The target is a DUF47 family protein from Actinomycetota, or possibly one domain of it. Its sequence: MAFRLRPHDARFGDLLAALSGHLGDGAQLLAEMLGGDPDEQRATAQRLLDVDQDAEAAAHAVLRALSAAFVTPFDRVDIYRVAWSMRMCTARMSAVADEIVLFEIAEPPAGVTDLVQLVVRAAEVTMQAVPRLGRPRLLVDPWIELTRLGKQAGQAHRRLLADITSTAKEPAELVRLTALAQSLLRVVNSFEEVAHAFQTVSVKEG

The starting design, a 78-residue minibinder: SQSDENLEFLLELVDFHGEQHGIDPADVEAMKAKLRELHANGADFEELVDAFEDFSDDPVFANFGPLADFFKERRAAR

Predicted complex (target, then binder):
């Protein structure tokens, strides 16, 4: 792991890697929501809530380390931005899972699956990028890939809305599925914030 | 000092969230002024962070909801 140049670098590298692991776990649990019966969906949503709580604790550990450190591997604000953006991803994924349970969406439309697969890919790109924070020029590719995935998700979201509006049989179904589509778009937007955080680090340090 | 550097860090975070969420620059400066005032009166880093919860009813400070959410939302009852 090339992130470890000094003792302070190793601390922040480990903290951010732990947070990104929760991000990856959250995305996998969100994908599992799509295939379960209602009891399985409730159990999976609870696990995703637990993952989000662990991500919150990991993000707090980053913030506390920043308040105690005189020396950081790069700008303290940029370390905060990476942690904050990753933590928001897990929060928004947990919100989607909660919505699926509350609205009793047992069989979501295929377009929901498409958006979730893009989220899973975005989480993978983010996890692979975090070790590269010690070599900021290597963040250009993950920044570009996350941006590309965001554009694909915007297109997939529009297709999902078109499908929902043409196939929903009742107003309540239309409302629930539209709300779910918006919640998924908010997850995508949080990964676009991760892309912006990587862009900032690559520009300021590269 | 570490205390002074921590104030400057929080002021930068306020600037970041102000830009990120399109918050009125006057409200950004009011929040920064409040943090400086608390710091001048002896508030440490944790006390400065806690101030966002204490001012949740203030229209200016509520505009920094995402920052308050990052530090406090998971500890408060939903």
């Amino acid at each position: 792991m090339a992130f470890r140049l000094r003792p302070h670098d190793a601390r922040f590298g480990d903290l951010l890697a732990a947070l990104s692991g929760h991000l990856g776990d959250g995305a996998q649990l969100l994908a599992e929501m799509l295939g379960g019966d209602p009891d399985e969906q409730r159990a999976t949503a609870q696990r995703l809530l637990d993952v989000d709580q662990d991500a919150e604790a990991a993000a707090h550990a980053v913030l506390r380390a920043l308040s105690a450190a005189f020396v950081t591997p790069f700008d303290r604000v940029d370390i905060y931005r990476v942690a904050w953006s990753m933590r928001m991803c897990t929060a928004r994924m947990s919100a989607v899972a909660d919505e699926i349970v509350l609205f009793e969406i047992a069989e979501p439309p295929a377009g929901v699956t498409d958006l979730v697969q893009l989220v899973v890919r975005a989480a993978e790109v983010t996890m692979q990028a975090v070790p590269r924070l010690g070599r900021p020029r290597l963040l250009v590719d993950p920044w570009i890939e996350l941006t590309r995935l965001g554009k694909q998700a915007g297109q997939a979201h529009r297709r999902l809305l078109a499908d929902i509006t043409s196939t929903a049989k009742e107003p309540a179904e239309l409302v629930r599925l539209t709300a779910l589509a918006q919640s998924l778009l908010r997850v995508v937007n949080s990964f676009e914030e991760v892309a912006h955080a990587f862009q900032t680090v690559s520009v300021k340090e590269g | 000092s570490q205390s002074d550097e921590n104030l400057e860090f929080l002021l930068e975070l306020v600037d970041f969230h102000g830009e990120q969420h399109g918050i009125d620059p006057a409200d950004v400066e009011a929040m920064k002024a409040k943090l400086r005032e608390l710091h001048a009166n002896g508030a440490d880093f944790e006390e400065l962070v806690d101030a966002f919860e204490d001012f949740s009813d203030d229209p200016v400070f509520a505009n920094f909801g995402p920052l308050a959410d990052f530090f406090k939302e998971r500890r408060a009852a939903r």

The site is mostly helical, with the target's Leu63, Leu66, Val77, Tyr80 and Trp84 offering a hydrophobic surface amid charged residues such as Glu56, Arg76 and Glu193. Structures and changes in binding alike come from computer prediction, not from experiments. Each trial makes substitutions in the binder and is compared with the template, the best design so far.

What happens with Leu13→Gln and Phe70→Gly? In helix 1, Leu13 packs against the target's Val77 and Tyr80; in helix 4, the binder's Phe70 meets target Ala59, Leu63, Tyr80 and Trp84. Predicted affinity is far lower. No reliable binding pose emerges, probably because hydrophobic packing is stripped from both helices.

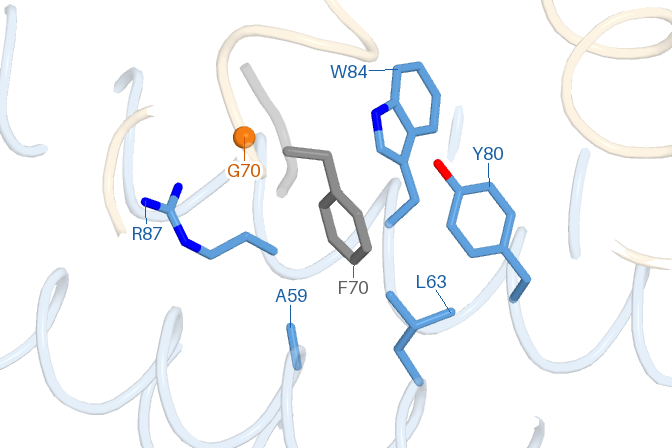
Binder Phe70→Gly near target Leu63, Tyr80 and Trp84, with the old side chain gray, the new orange and target residues blue. These views use one predicted model apiece and draw its polar contacts as dashes; the text goes by what most predictions agree on, which may be fewer bonds.

How do Glu5→Gln and Glu46→Asp fare? Glu5, in helix 1, grazes target Arg76, while Glu46, in helix 3, forms a salt bridge with target Arg64. The variant scores above the template and replaces it. Gln5 hydrogen-bonds to Arg76, but binder Asn6 stops doing so and Asp46 has no steady partner, so the contacts do not clearly explain the gain.

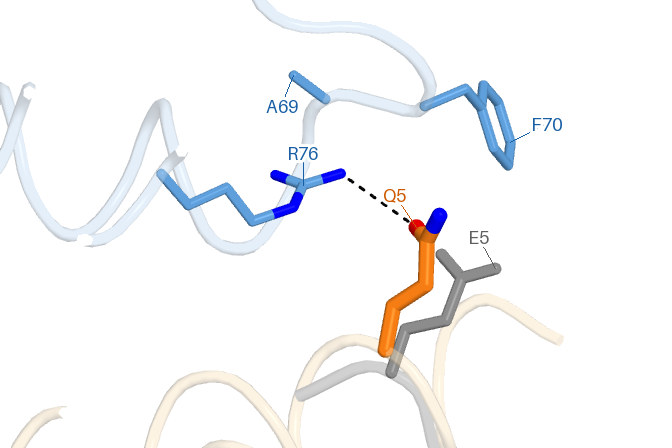
Binder Glu5→Gln near target Phe70 and Arg76.

What about Phe9→Tyr, His17→Met and Glu73→Trp? Phe9 nestles among target Leu63, Leu66, Arg76 and Tyr80. His17 hydrogen-bonds to target Tyr80, and Glu73 to target His60. This design is far inferior by the score. Its placement is uncertain; a hydroxyl in hydrophobic surroundings or either lost hydrogen bond could be responsible.

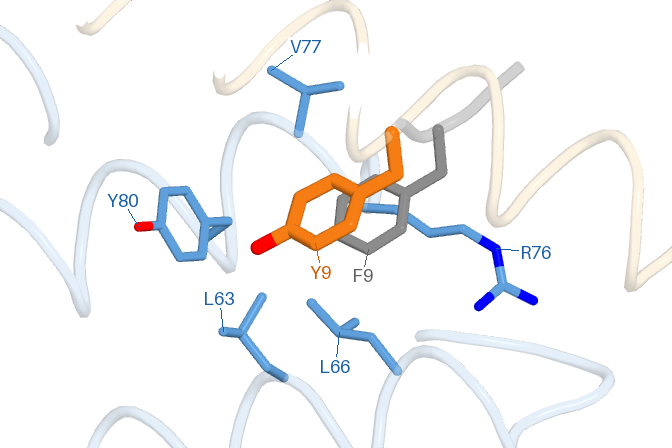
Binder Phe9→Tyr near target Leu63, Leu66 and Tyr80.

Where do Gln2→Met and Phe9→Asn lead? Gln2 hydrogen-bonds to the backbone of target Ser67 and Ala69, and Phe9 holds the same hydrophobic spot. Predicted affinity is much lower. The model finds no dependable pose, plausibly because methionine cannot keep those bonds and asparagine is small and polar.

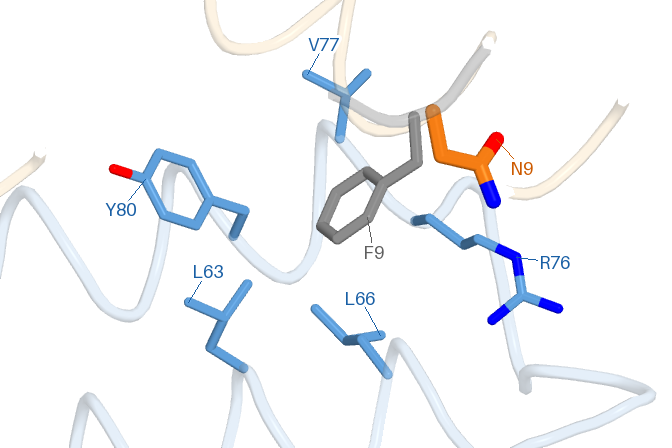
Binder Phe9→Asn near target Leu63, Leu66 and Tyr80.

What follows from Leu13→Phe and Phe45→Leu? Leu13 rests on target Tyr80, and Phe45, in helix 3, on target Ser67. The pair scores far below the template. With no trustworthy pose, the cause is unclear, but both positions stay hydrophobic, suggesting that shape matters in at least one.

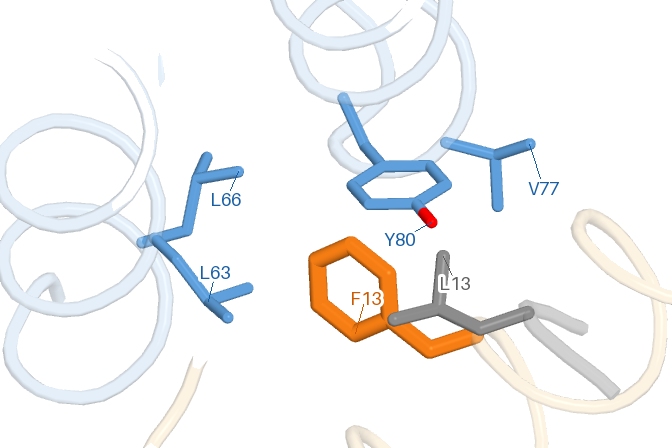
Binder Leu13→Phe near target Val77 and Tyr80.

How about Val49→Leu, Lys72→Arg and Glu73→Arg? Val49 has no steady contact, Lys72 brushes target His60, and Glu73 hydrogen-bonds to it. Predicted affinity is far higher, and all three enter the template. Arg73 forms a salt bridge with target Glu56, despite the like charge of target Arg87 nearby. Leu49 grazes target Leu63, which binder Phe45 now packs against, and Arg72 has no lasting partner. Reversing the charge near Glu56 is a likely contributor, though it is not tested alone.

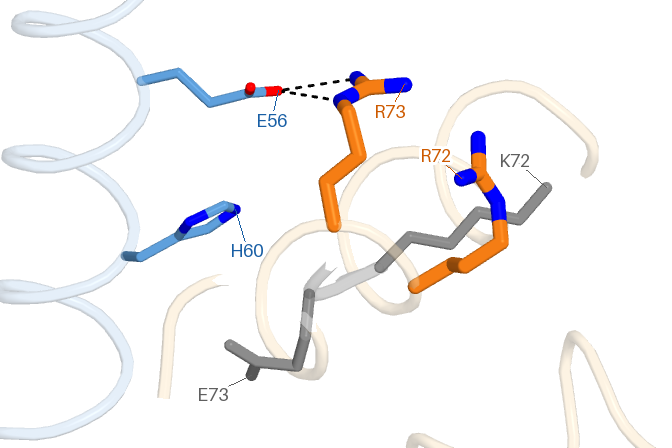
Binder Glu73→Arg and Lys72→Arg near target Glu56 and His60.

What do Gln2→Asp and Leu67→Tyr do? Gln2 bonds to the target backbone at Ser67 and Ala69, while Leu67 only skims target Tyr80. By the score, the result is far inferior. No convincing pose is found. Aspartate is shorter and cannot donate hydrogen bonds, and tyrosine's bulk may disturb helix 4.

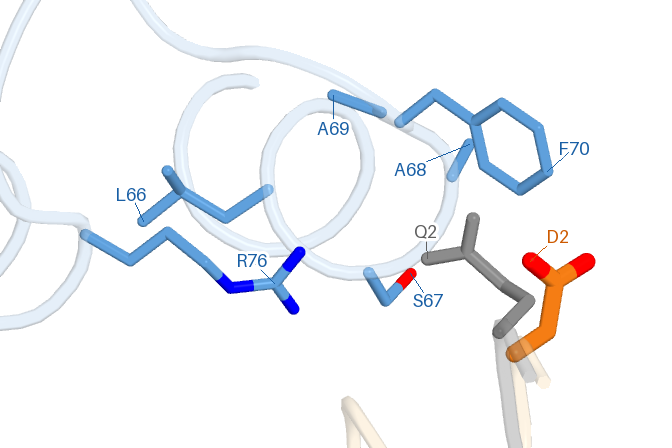
Binder Gln2→Asp near target Ser67, Ala69 and Phe70.

How does the design respond to Phe9→Leu, Leu49→Ala and Arg74→Gln? Phe9 sits in its hydrophobic patch, Leu49 grazes target Leu63, and Arg74 lies against target His60. It scores well below the template, a large drop. Leu9 keeps only target Arg76, Ala49 makes no steady contact, and Gln74 stays on His60. Leucine seems too small to fill the ring's place, though the other substitutions may contribute.

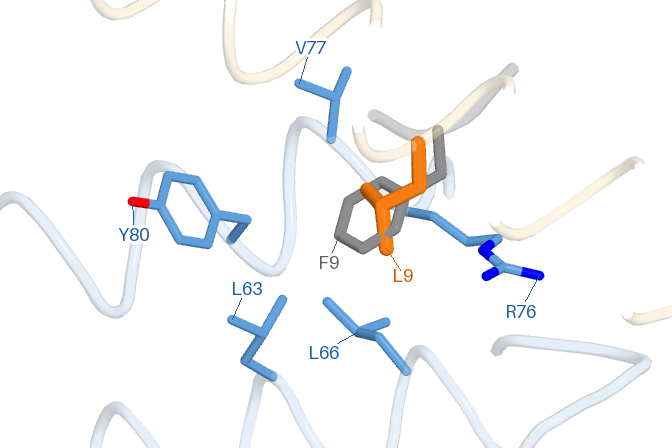
Binder Phe9→Leu near target Leu63, Leu66 and Arg76.

What comes of Gln5→Glu and Gln20→Phe? Gln5 hydrogen-bonds to target Arg76 and the backbone of target Phe70; Gln20, in helix 1, bonds to target Glu193. The variant is superior by the score and becomes the template. The restored Glu5 only brushes Arg76, whose bond to binder Asn6 returns. Phe20 packs against target Trp84, Met88 and Glu193, and this wider hydrophobic cover probably outweighs the lost bonds.

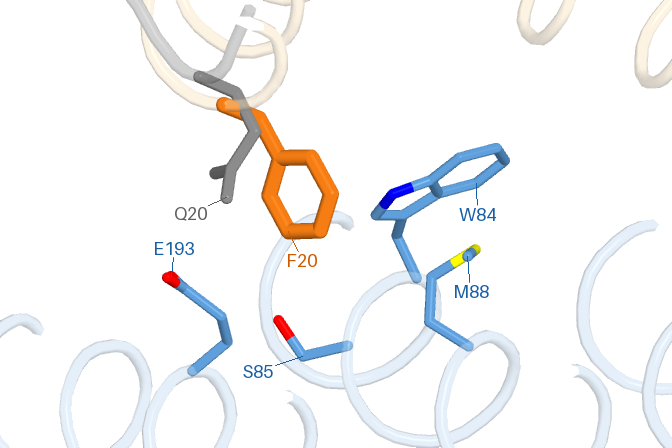
Binder Gln20→Phe near target Trp84, Met88 and Glu193.

And Phe20→Gln with Ala51→Ser? Phe20 covers target Trp84, Met88 and Glu193, whereas Ala51, in helix 3, has no steady target contact. Predicted affinity is far lower. Gln20 regains the Glu193 hydrogen bond but loses the packing, and Ser51 stays out of contact. This supports the value of the ring, although serine could also weaken its helix.

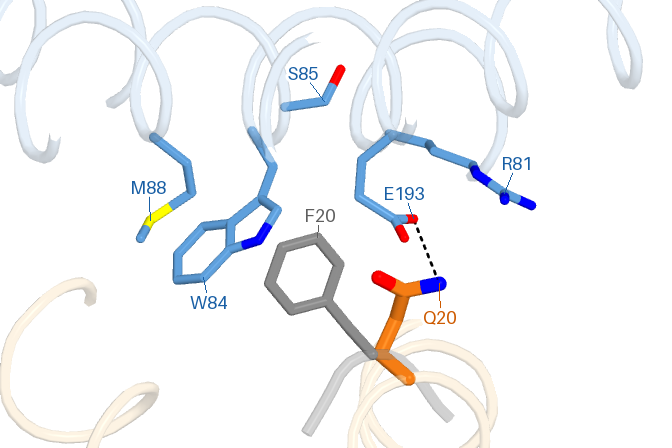
Binder Phe20→Gln near target Trp84, Met88 and Glu193.

What is the effect of Leu13→Ile and Arg74→Asp? Leu13 touches target Val77 and Tyr80, and Arg74 touches target His60. The design scores far below the template. Ile13 retains only Tyr80, while Asp74 keeps His60 and adds a salt bridge to target Arg64. Binder Phe20 also slips off target Met88, so the new charge pair may not repay the lost packing.

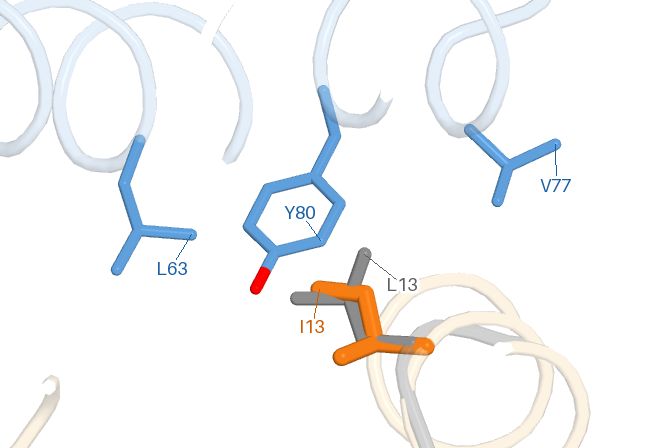
Binder Leu13→Ile near target Val77 and Tyr80.

How does Arg74→Asp fare with Glu5→Gln? Arg74 leans on target His60, and Glu5 lightly touches target Arg76. This combination is far inferior by the score. Gln5 meets target Phe70 and Asp74 pairs with Arg64, but binder Phe45 leaves target Leu63 and Ser67. Since Gln5 appears in earlier templates, Asp74 is the likelier cause.

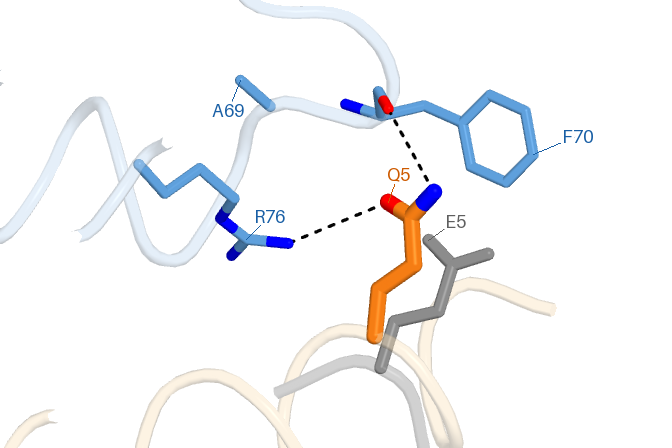
Binder Glu5→Gln near target Ala69, Phe70 and Arg76.

What if Arg74→Asp accompanies Ala77→Ser? Both original residues touch target His60, Ala77 only faintly. Predicted affinity is much lower. Asp74 again bridges to target Arg64, Ser77 has no steady contact, and binder Phe45 loses target Leu63. Every Asp74 variant gives up packing elsewhere, suggesting that this salt bridge comes with a poorer overall fit.

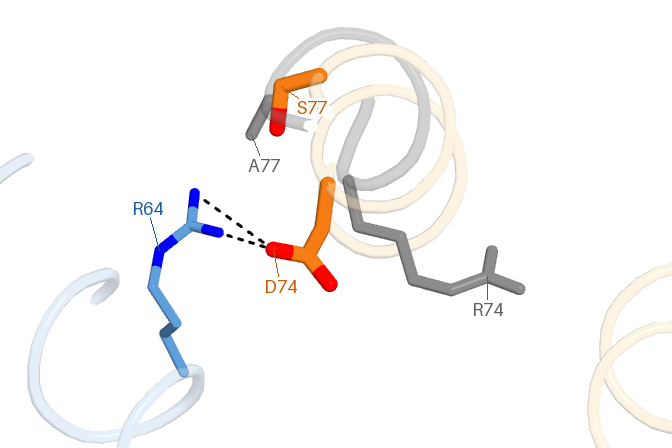
Binder Arg74→Asp and Ala77→Ser, with target Arg64.

What results from Glu12→Met, Phe20→Leu and Pro66→Phe? Glu12 contacts target Val77, Phe20 covers target Trp84 and Met88, and Pro66, in helix 4, just reaches Trp84. The variant scores far below the template. It has no credible pose to inspect; leucine may cover too little, or replacing proline may alter the binder's backbone.

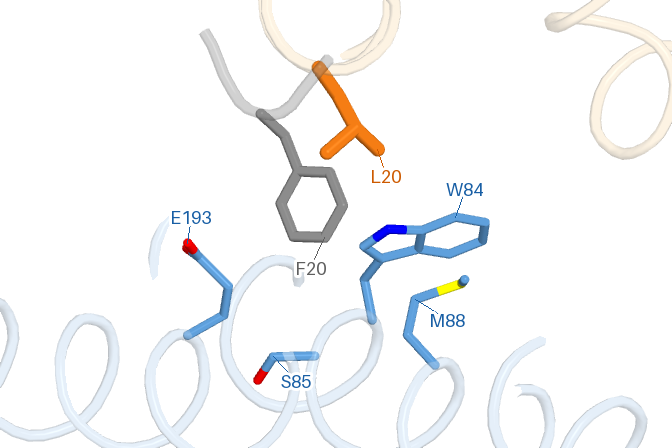
Binder Phe20→Leu near target Trp84, Met88 and Glu193.

Where do His17→Ile, Pro66→Val and Arg73→Asn leave the design? His17 hydrogen-bonds to target Tyr80 and packs against it and Trp84, Pro66 skims Trp84, and Arg73 pairs with target Glu56. By the score it is far inferior. The pose is unreliable, perhaps because isoleucine cannot supply the hydrogen bond, nor asparagine the salt bridge.

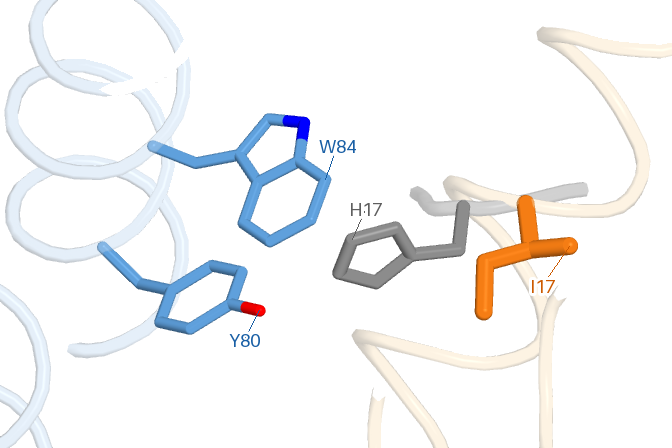
Binder His17→Ile near target Tyr80 and Trp84.

What changes with Asn6→Asp and Phe9→Leu? Asn6 hydrogen-bonds to target Arg76 and the Ser67 backbone, and Phe9 contacts target Leu63, Leu66 and Arg76. Predicted affinity is far lower. The binder shifts, Asp6 has no steady partner, and Leu9 again keeps only Arg76. Losing both the amide and the ring probably loosens this end of helix 1.

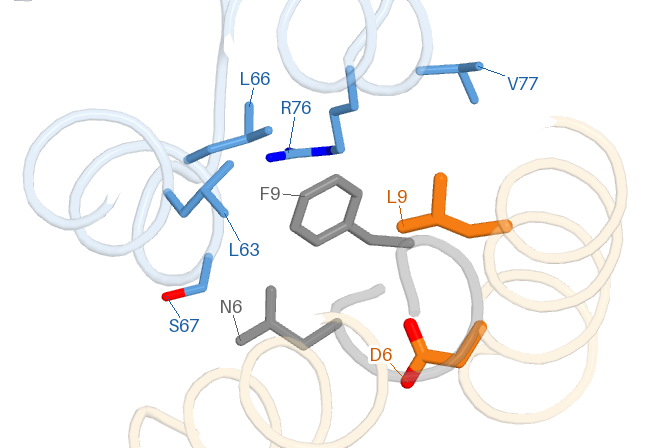
Binder Phe9→Leu and Asn6→Asp near target Leu66, Ser67 and Arg76.

The best design carries Gln20→Phe, Glu46→Asp, Val49→Leu, Lys72→Arg and Glu73→Arg. It scores far above the start, with a confidently predicted interface. Its sequence: SQSDENLEFLLELVDFHGEFHGIDPADVEAMKAKLRELHANGADFDELLDAFEDFSDDPVFANFGPLADFFRRRRAAR

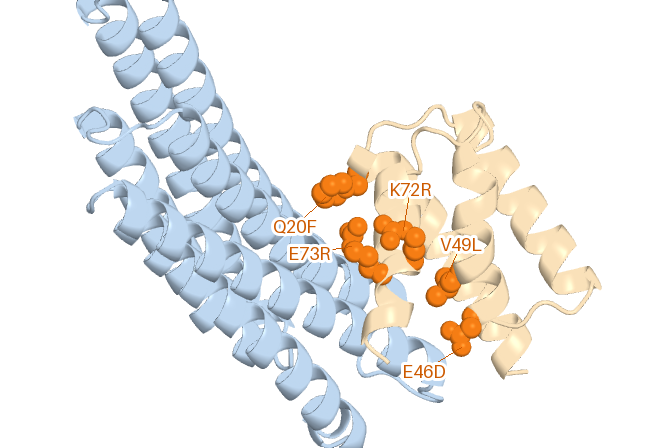
The final complex, with the target pale blue, the binder pale orange and side chains that differ from the start as orange spheres.

The predictions favor a binder that covers the target's hydrophobic surface with well-fitted side chains: Phe9 against Leu63 and Leu66, Leu13 against Val77 and Tyr80, and Phe20 against Trp84 and Met88, supported by binder Phe16, Phe45, Phe70 and Phe71. Around this core, they favor amides at binder positions 2 and 6 for the backbone near target Ser67, His17 for target Tyr80, Arg73 opposite target Glu56, and Arg74 on target His60. They argue against shrinking the rings or making them polar, reshaping Leu13, and placing aspartate at binder positions 2, 6 or 74. Because substitutions always come in groups, each preference remains an inference.